User: Which surface of the target does this nanobody cover?

The target is large ribosomal subunit protein eL22: MAPRVPRGKKLVQNFNIDISDPAGDKIIDPAAFEKFLHDRIKVQGQTGNLGDVVTITRNGTDSIAVATKGPFSKRYLKYLSKKFLKKNKVREYLRVIAVNKNTYKLKYFNISNQEEEAEE

The starting nanobody is: QVQLQESGGGLVQAGGSLRLSCAASGSSGLILTMGWYRQAPGKQRELVAHSAIGGRIEYADSVKGRFTISRDNAKNTVYLQMNSLKPEDTAVYYCNARVLYRTGTTEQYWGQGTQVTVSS

Advisor: It covers eL22 residues G24 to D29, where hydrophobic I27 and I28 lie among the charged D25, K26 and D29. The site also takes in a partly helical stretch from N88 to Y93, and a segment running from Y108 on a strand through a loop to E115 in a helix. Numbering is sequential along each chain and follows no antibody scheme. Every structure here, and every gain, loss or lack of effect, is computed rather than measured. Each variant is compared with the template, the best design so far.

User: What does S28G/T106D do?

Advisor: S28 in CDR1 has no lasting contact with the target, while T106 in CDR3 hydrogen-bonds to target D25 and rests against it and Y108. Predicted affinity falls. The variant cannot be placed reliably, but a plausible cause is repulsion between the new aspartate and target D25. The two changes are not separated.

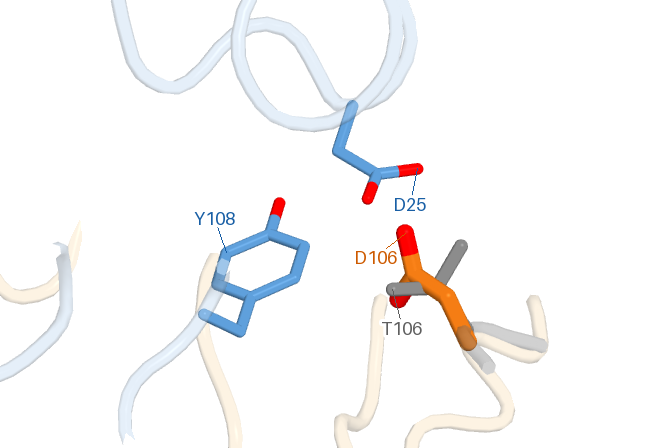
T106D is laid onto the template's pose, with the old side chain gray, the new one orange, and target D25 and Y108 blue. The close-ups each come from a single predicted structure, whose polar contacts are dashed; some don't hold up in repeat predictions, and the text doesn't count them.

User: And I53Y?

Advisor: I53 in CDR2 lies against target Y93. The predicted effect is negative, and no dependable pose emerges. A tyrosine may be too bulky for the space the isoleucine fills.

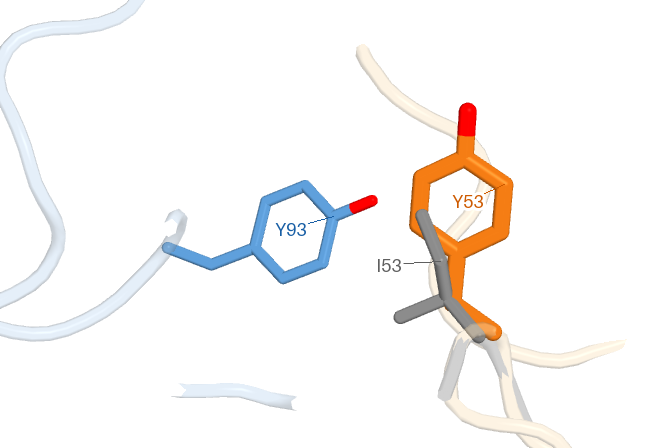
I53Y is overlaid on the template's pose beside target Y93.

User: What about R56Y?

Advisor: R56 in CDR2 hydrogen-bonds to the backbone of target K26 and contacts D29. Predicted affinity rises sharply, and this becomes the template. The tyrosine lies along target K26, I27, I28 and D29, a stretch that probably suits a broad, uncharged side chain. Elsewhere, binder E58 gains a salt bridge to target K26, and binder R102 and T103 gain backbone hydrogen bonds to target I111 and N110, respectively.

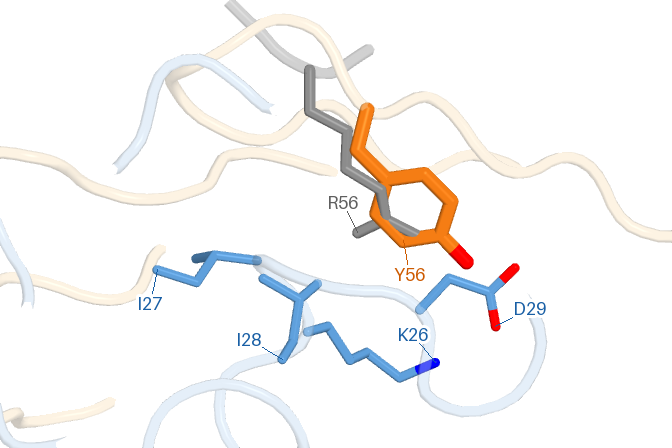
R56Y is shown with target K26, I27, I28 and D29.

User: How does A52S fare?

Advisor: A52 in CDR2 sits against target I27. The variant is predicted to bind more tightly and is carried forward. Serine keeps that contact, while binder T33 and R98 gain hydrogen bonds to the backbone of target D25 and G24, respectively. Target K26 loses its backbone hydrogen bond with binder H50 and its salt bridge with binder E58. The benefit may come from a small shift in how the loops settle.

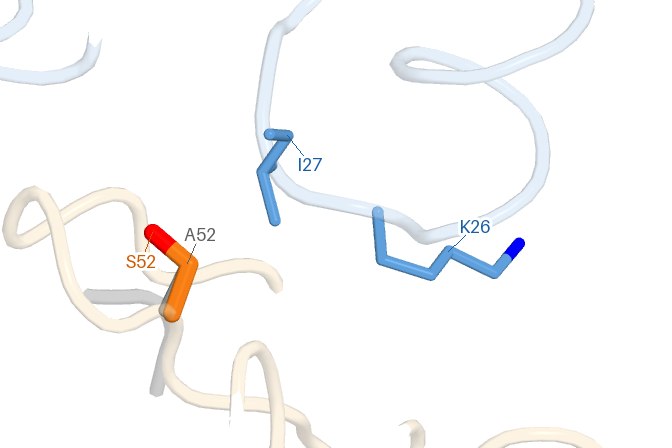
A52S appears beside target K26 and I27.

User: What happens with L30T/Y56W?

Advisor: L30 in CDR1 contacts target Y93, and binder Y56 covers target K26 to D29. The modelled interface improves, so both changes enter the template. Tryptophan covers the same stretch, and threonine only grazes Y93, which binder L100 now contacts. Either the larger ring or the rearrangement around Y93 could be responsible.

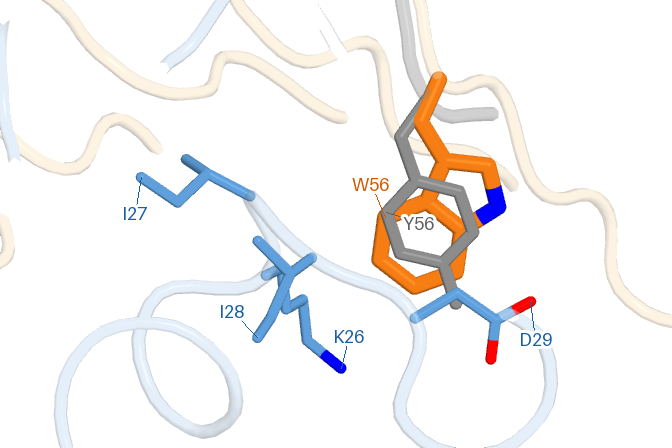
Y56W is drawn with target K26 to D29.

User: And L100V?

Advisor: L100 in CDR3 touches both Y93 and Y108 of the target. This change is predicted to be deleterious. Valine keeps only the Y108 contact, probably because it is too short to span the two rings.

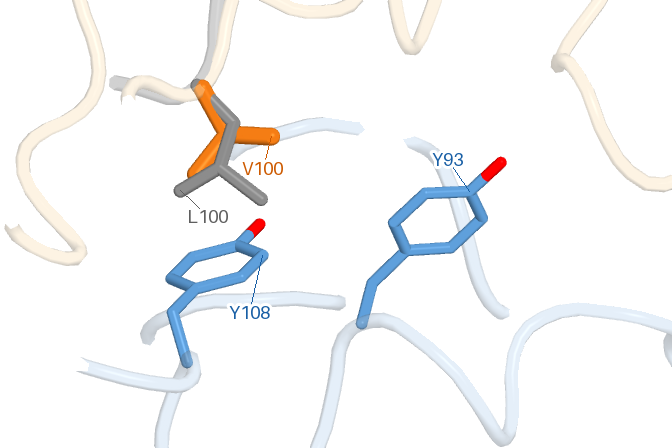
L100V is shown with target Y93 and Y108.

User: What does G54H do?

Advisor: G54 in CDR2 just brushes target N88, K89 and V90. Predicted affinity stays about level, and the template keeps glycine. Histidine contacts target K89 and Y93, hydrogen-bonding to Y93 and to the K89 backbone. These additions bring no clear benefit, perhaps because stripping water from polar groups costs about as much as the new bonds return.

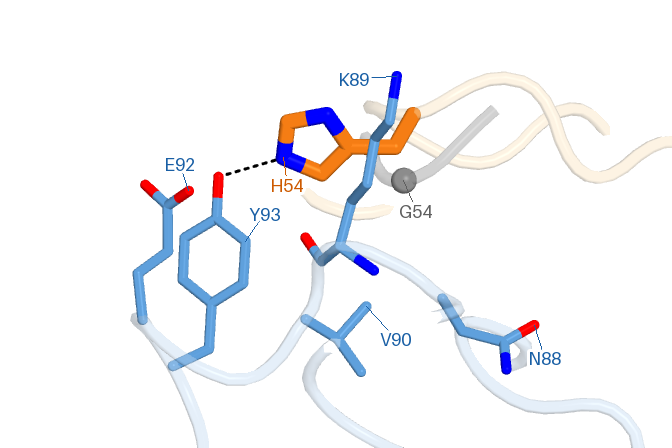
G54H appears with target N88, K89, V90, E92 and Y93.

User: How about S52D/L100I?

Advisor: Binder S52 rests on target I27, and binder L100 on target Y93 and Y108. The modelled interface deteriorates badly. Both new residues keep those contacts, and binder E58 regains its salt bridge to target K26, but binder L32 loses target Y108 and binder T106 no longer nestles against target D25. A charge beside hydrophobic I27 is a likely cost, though isoleucine's different branching may contribute.

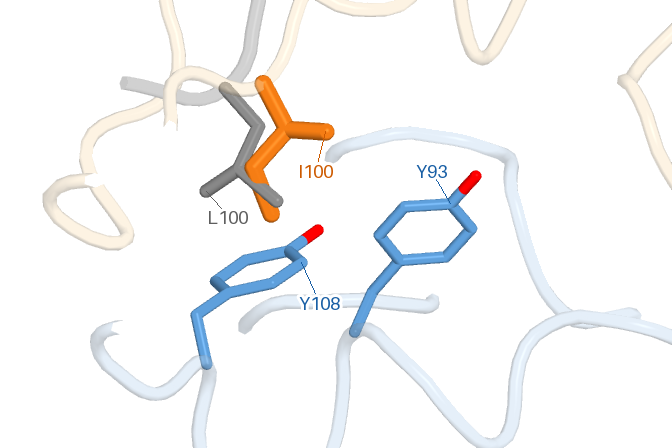
L100I is drawn beside target Y93 and Y108.

User: And R102K?

Advisor: R102 in CDR3 forms backbone-to-backbone hydrogen bonds with target I111 and S112, contacts I111 and makes a salt bridge with E115. The change is predicted to be neutral and is not kept. Lysine preserves these interactions and adds packing against S112 and E115, so either positive side chain seems to serve.

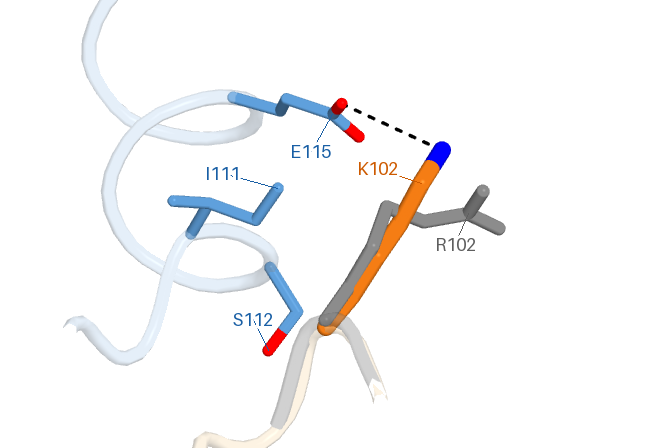
R102K is shown with target I111, S112 and E115.

User: What comes of G54Y/W56K?

Advisor: Binder G54 skims target N88 to V90, while binder W56 covers target K26 to D29. Predicted affinity falls steeply. The new tyrosine hardly reaches target K89, and the lysine only brushes N88. Binder S52 loses target I27, and binder T33 and R98 lose their hydrogen bonds to the target backbone. Removing the packing at position 56 is the likely cause, although the tyrosine may share the blame.

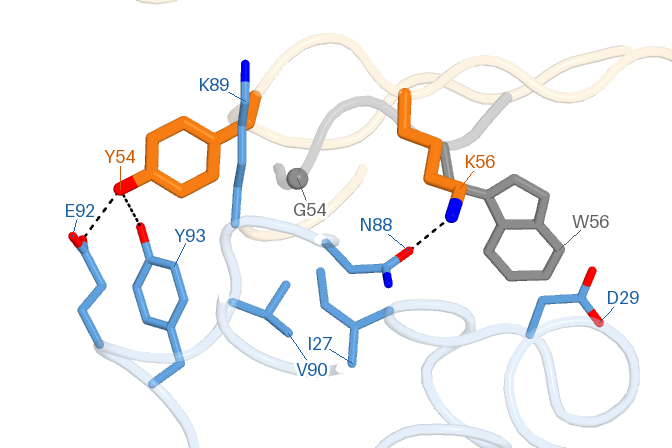
G54Y/W56K appears with target residues including I27, D29, N88, K89 and Y93.

User: What about W56Y/R98H/G104D?

Advisor: Binder W56 lies along target K26 to D29. In CDR3, R98 hydrogen-bonds to the backbone of target G24 and contacts D25, while G104 lightly touches target Y108, F109 and N110. The predicted effect is neutral, so the template stands. Tyrosine covers the same stretch, histidine contacts and hydrogen-bonds to D25, and aspartate meets Y108 and F109 and bonds to the N110 backbone. However, binder R102 loses its hold on target I111 and S112, which may cancel the gains.

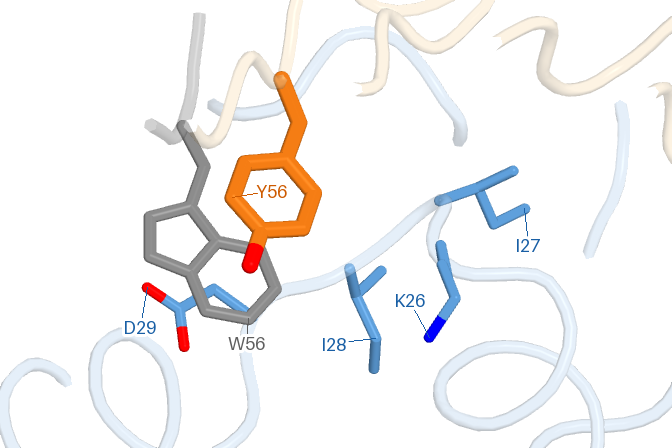
W56Y is shown against target K26 to D29.

User: And L32I?

Advisor: L32 in CDR1 contacts target I27 and Y108. Predicted affinity is essentially unchanged, and leucine stays. Isoleucine keeps both contacts and adds target D25, suggesting that the site accepts either shape of a medium-sized hydrophobic side chain.

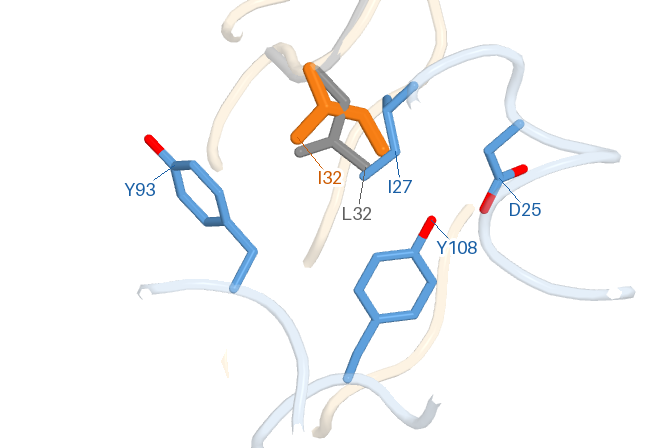
L32I is drawn with target D25, I27, Y93 and Y108.

User: How does H50S/W56Y/R98H fare?

Advisor: H50 in CDR2 leans on target K26, binder W56 covers target K26 to D29, and binder R98 engages target G24 and D25. This variant is predicted to bind more tightly and becomes the template. Tyrosine keeps the coverage, and H98 contacts and hydrogen-bonds to target D25. Serine scarcely touches target K26, which now lies against binder framework residue L47 and forms a salt bridge with binder E58. The smaller residue at position 50 may give that lysine room. This fits the neutral result when the other two changes come with G104D instead, but no variant isolates H50S.

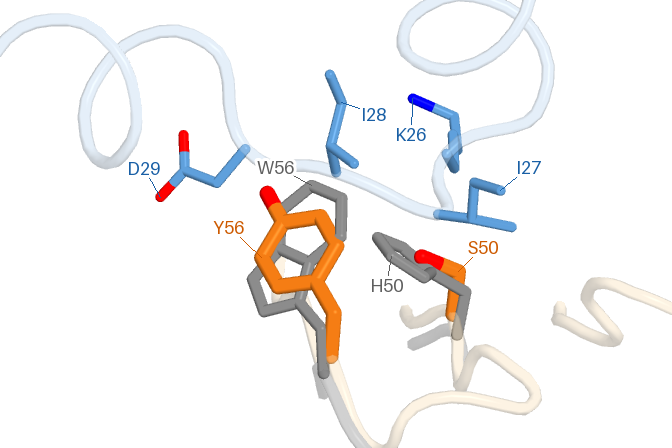
H50S/W56Y appears beside target K26 to D29.

User: What does T106W do?

Advisor: Binder T106 still hydrogen-bonds to target D25 and sits against it and Y108. The predicted effect is strongly negative. No reliable pose is found, and tryptophan is probably too large for a spot that suits threonine's small, hydroxyl-bearing side chain.

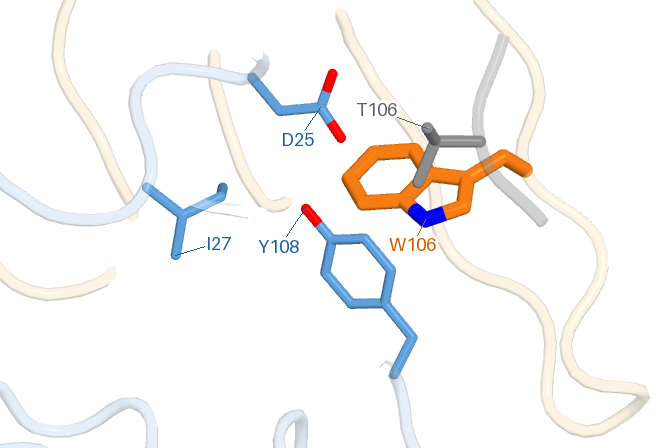
T106W is shown with target D25, I27 and Y108.

User: And L32R?

Advisor: In this template, binder L32 touches target I27, Y93 and Y108. The variant is predicted to bind far more weakly. Its placement is too uncertain to give contacts, but burying a long, charged side chain among an isoleucine and two aromatic rings is likely to be costly.

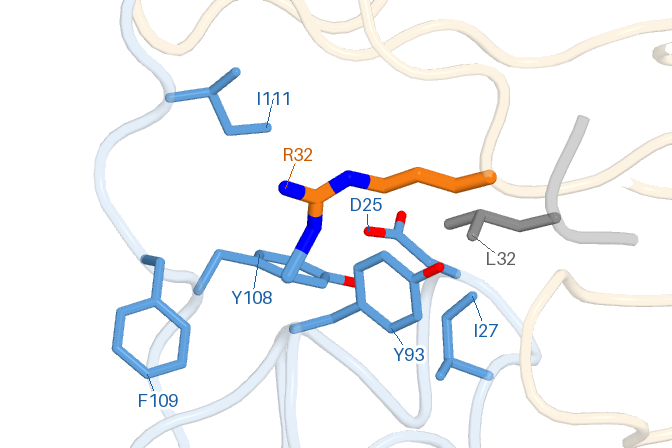
L32R is drawn with target D25, I27, Y93, Y108, F109 and I111.

User: What happens with Y56R/E58D/T103Y?

Advisor: Binder Y56 covers target K26 to D29, E58 in CDR2 pairs with the charge of target K26, and T103 in CDR3 makes a backbone hydrogen bond to target N110. Predicted affinity falls a long way, with no trustworthy pose. Restoring arginine undoes an earlier large gain and is the main suspect, though the other changes may add to the loss.

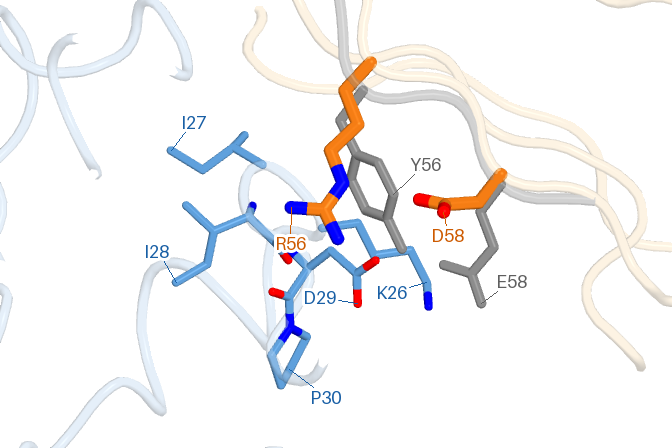
Y56R/E58D is laid onto the template's pose near target K26 to P30.

User: How about G54R/Y56D?

Advisor: Binder G54 is at the fringe of target N88 to V90, and binder Y56 rests on target K26 to D29. The pair is predicted to be highly deleterious. Arginine contacts target K89 and V90 and bonds to the K89 backbone, but aspartate merely grazes target I27. Short and negative, it probably cannot replace the ring's packing and may be repelled by target D29. The arginine's own effect is unknown.

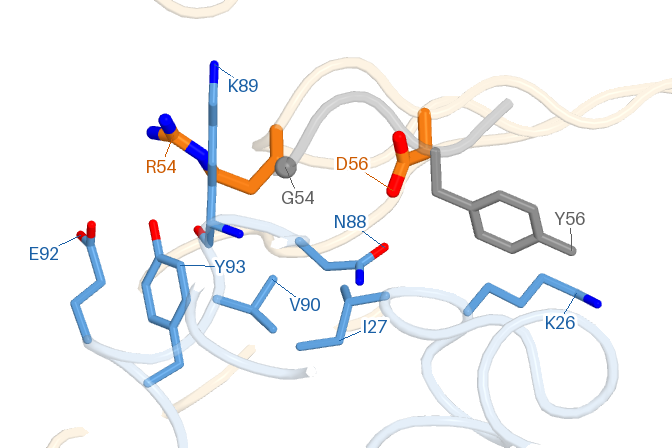
G54R/Y56D appears with target residues including K26, I27, K89 and V90.

User: And Y56L?

Advisor: Binder Y56 spans target K26, I27, I28 and D29. Predicted affinity holds roughly steady, and the template keeps tyrosine. Leucine loses K26 but retains the rest, which suggests that hydrophobic bulk matters more here than an aromatic ring.

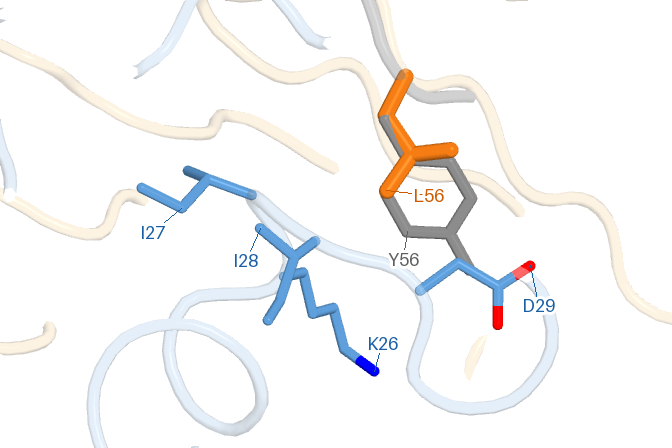
Y56L is shown beside target K26 to D29.

User: What does L32I/E58D/R102G do?

Advisor: Binder L32 contacts target I27, Y93 and Y108, and binder E58 forms a salt bridge with target K26. Binder R102 rests on target I111 and pairs with the backbone of I111 and S112. The combination is predicted to be neutral and is not adopted. Isoleucine trades target Y93 for D25, aspartate keeps the salt bridge, and target I27 contacts binder I53 instead of Y56. Glycine retains the backbone bonds, so position 102 seems to act mainly through its main chain.

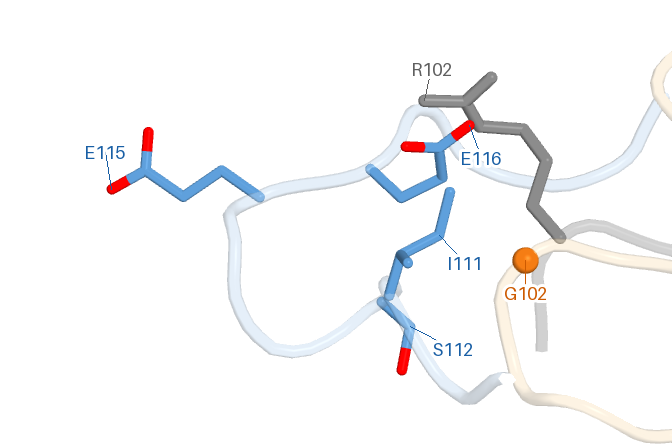
R102G is drawn with target I111, S112, E115 and E116.

User: Which design comes out best overall?

Advisor: It is the template carrying L30T/H50S/A52S/R56Y/R98H: QVQLQESGGGLVQAGGSLRLSCAASGSSGTILTMGWYRQAPGKQRELVASSSIGGYIEYADSVKGRFTISRDNAKNTVYLQMNSLKPEDTAVYYCNAHVLYRTGTTEQYWGQGTQVTVSS

It is predicted to bind far more tightly than the starting nanobody, and its interface is modelled with confidence.

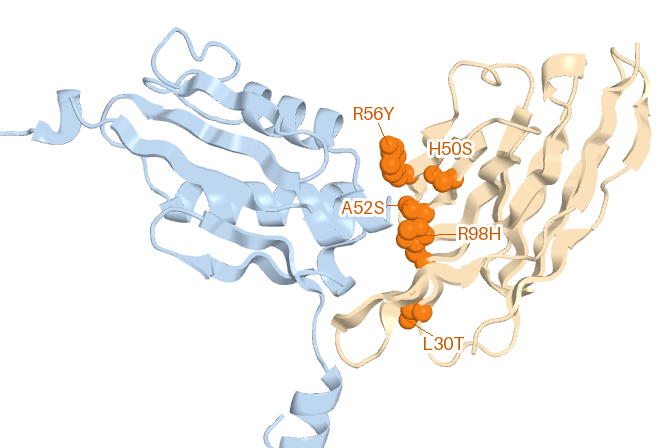
The whole final complex shows the target in pale blue and the binder in pale orange, with side chains that differ from the start as orange spheres.

User: So what does this target want from a binder?

Advisor: The predictions favor a large, uncharged side chain at binder position 56, lying along target K26 to D29. Tyrosine, tryptophan and leucine all serve. They also favor aliphatic residues against target I27, Y93 and Y108, with leucine or isoleucine at binder position 32, isoleucine at 53 and leucine at 100.

Around that core, they favor compact polar residues: serine at 52 beside target I27, and threonine at 106 bonding to target D25. In the best design, binder T33 and H98 also bond to D25, while a small residue at 50 accompanies a salt bridge from an acidic residue at 58 to target K26. Positions 102 and 103 hold target N110 to S112 through backbone hydrogen bonds, and the side chain at 102 can vary.

The predictions argue against charge at 56, arginine at 32, bulky rings at 53 or 106, and shortening 100 to valine. Aspartate at 52 or 106 also looks unfavorable, though each appears only alongside another change. Added contacts at the rim, as at position 54, bring no predicted gain by themselves, so the hydrophobic packing is the thing to protect first.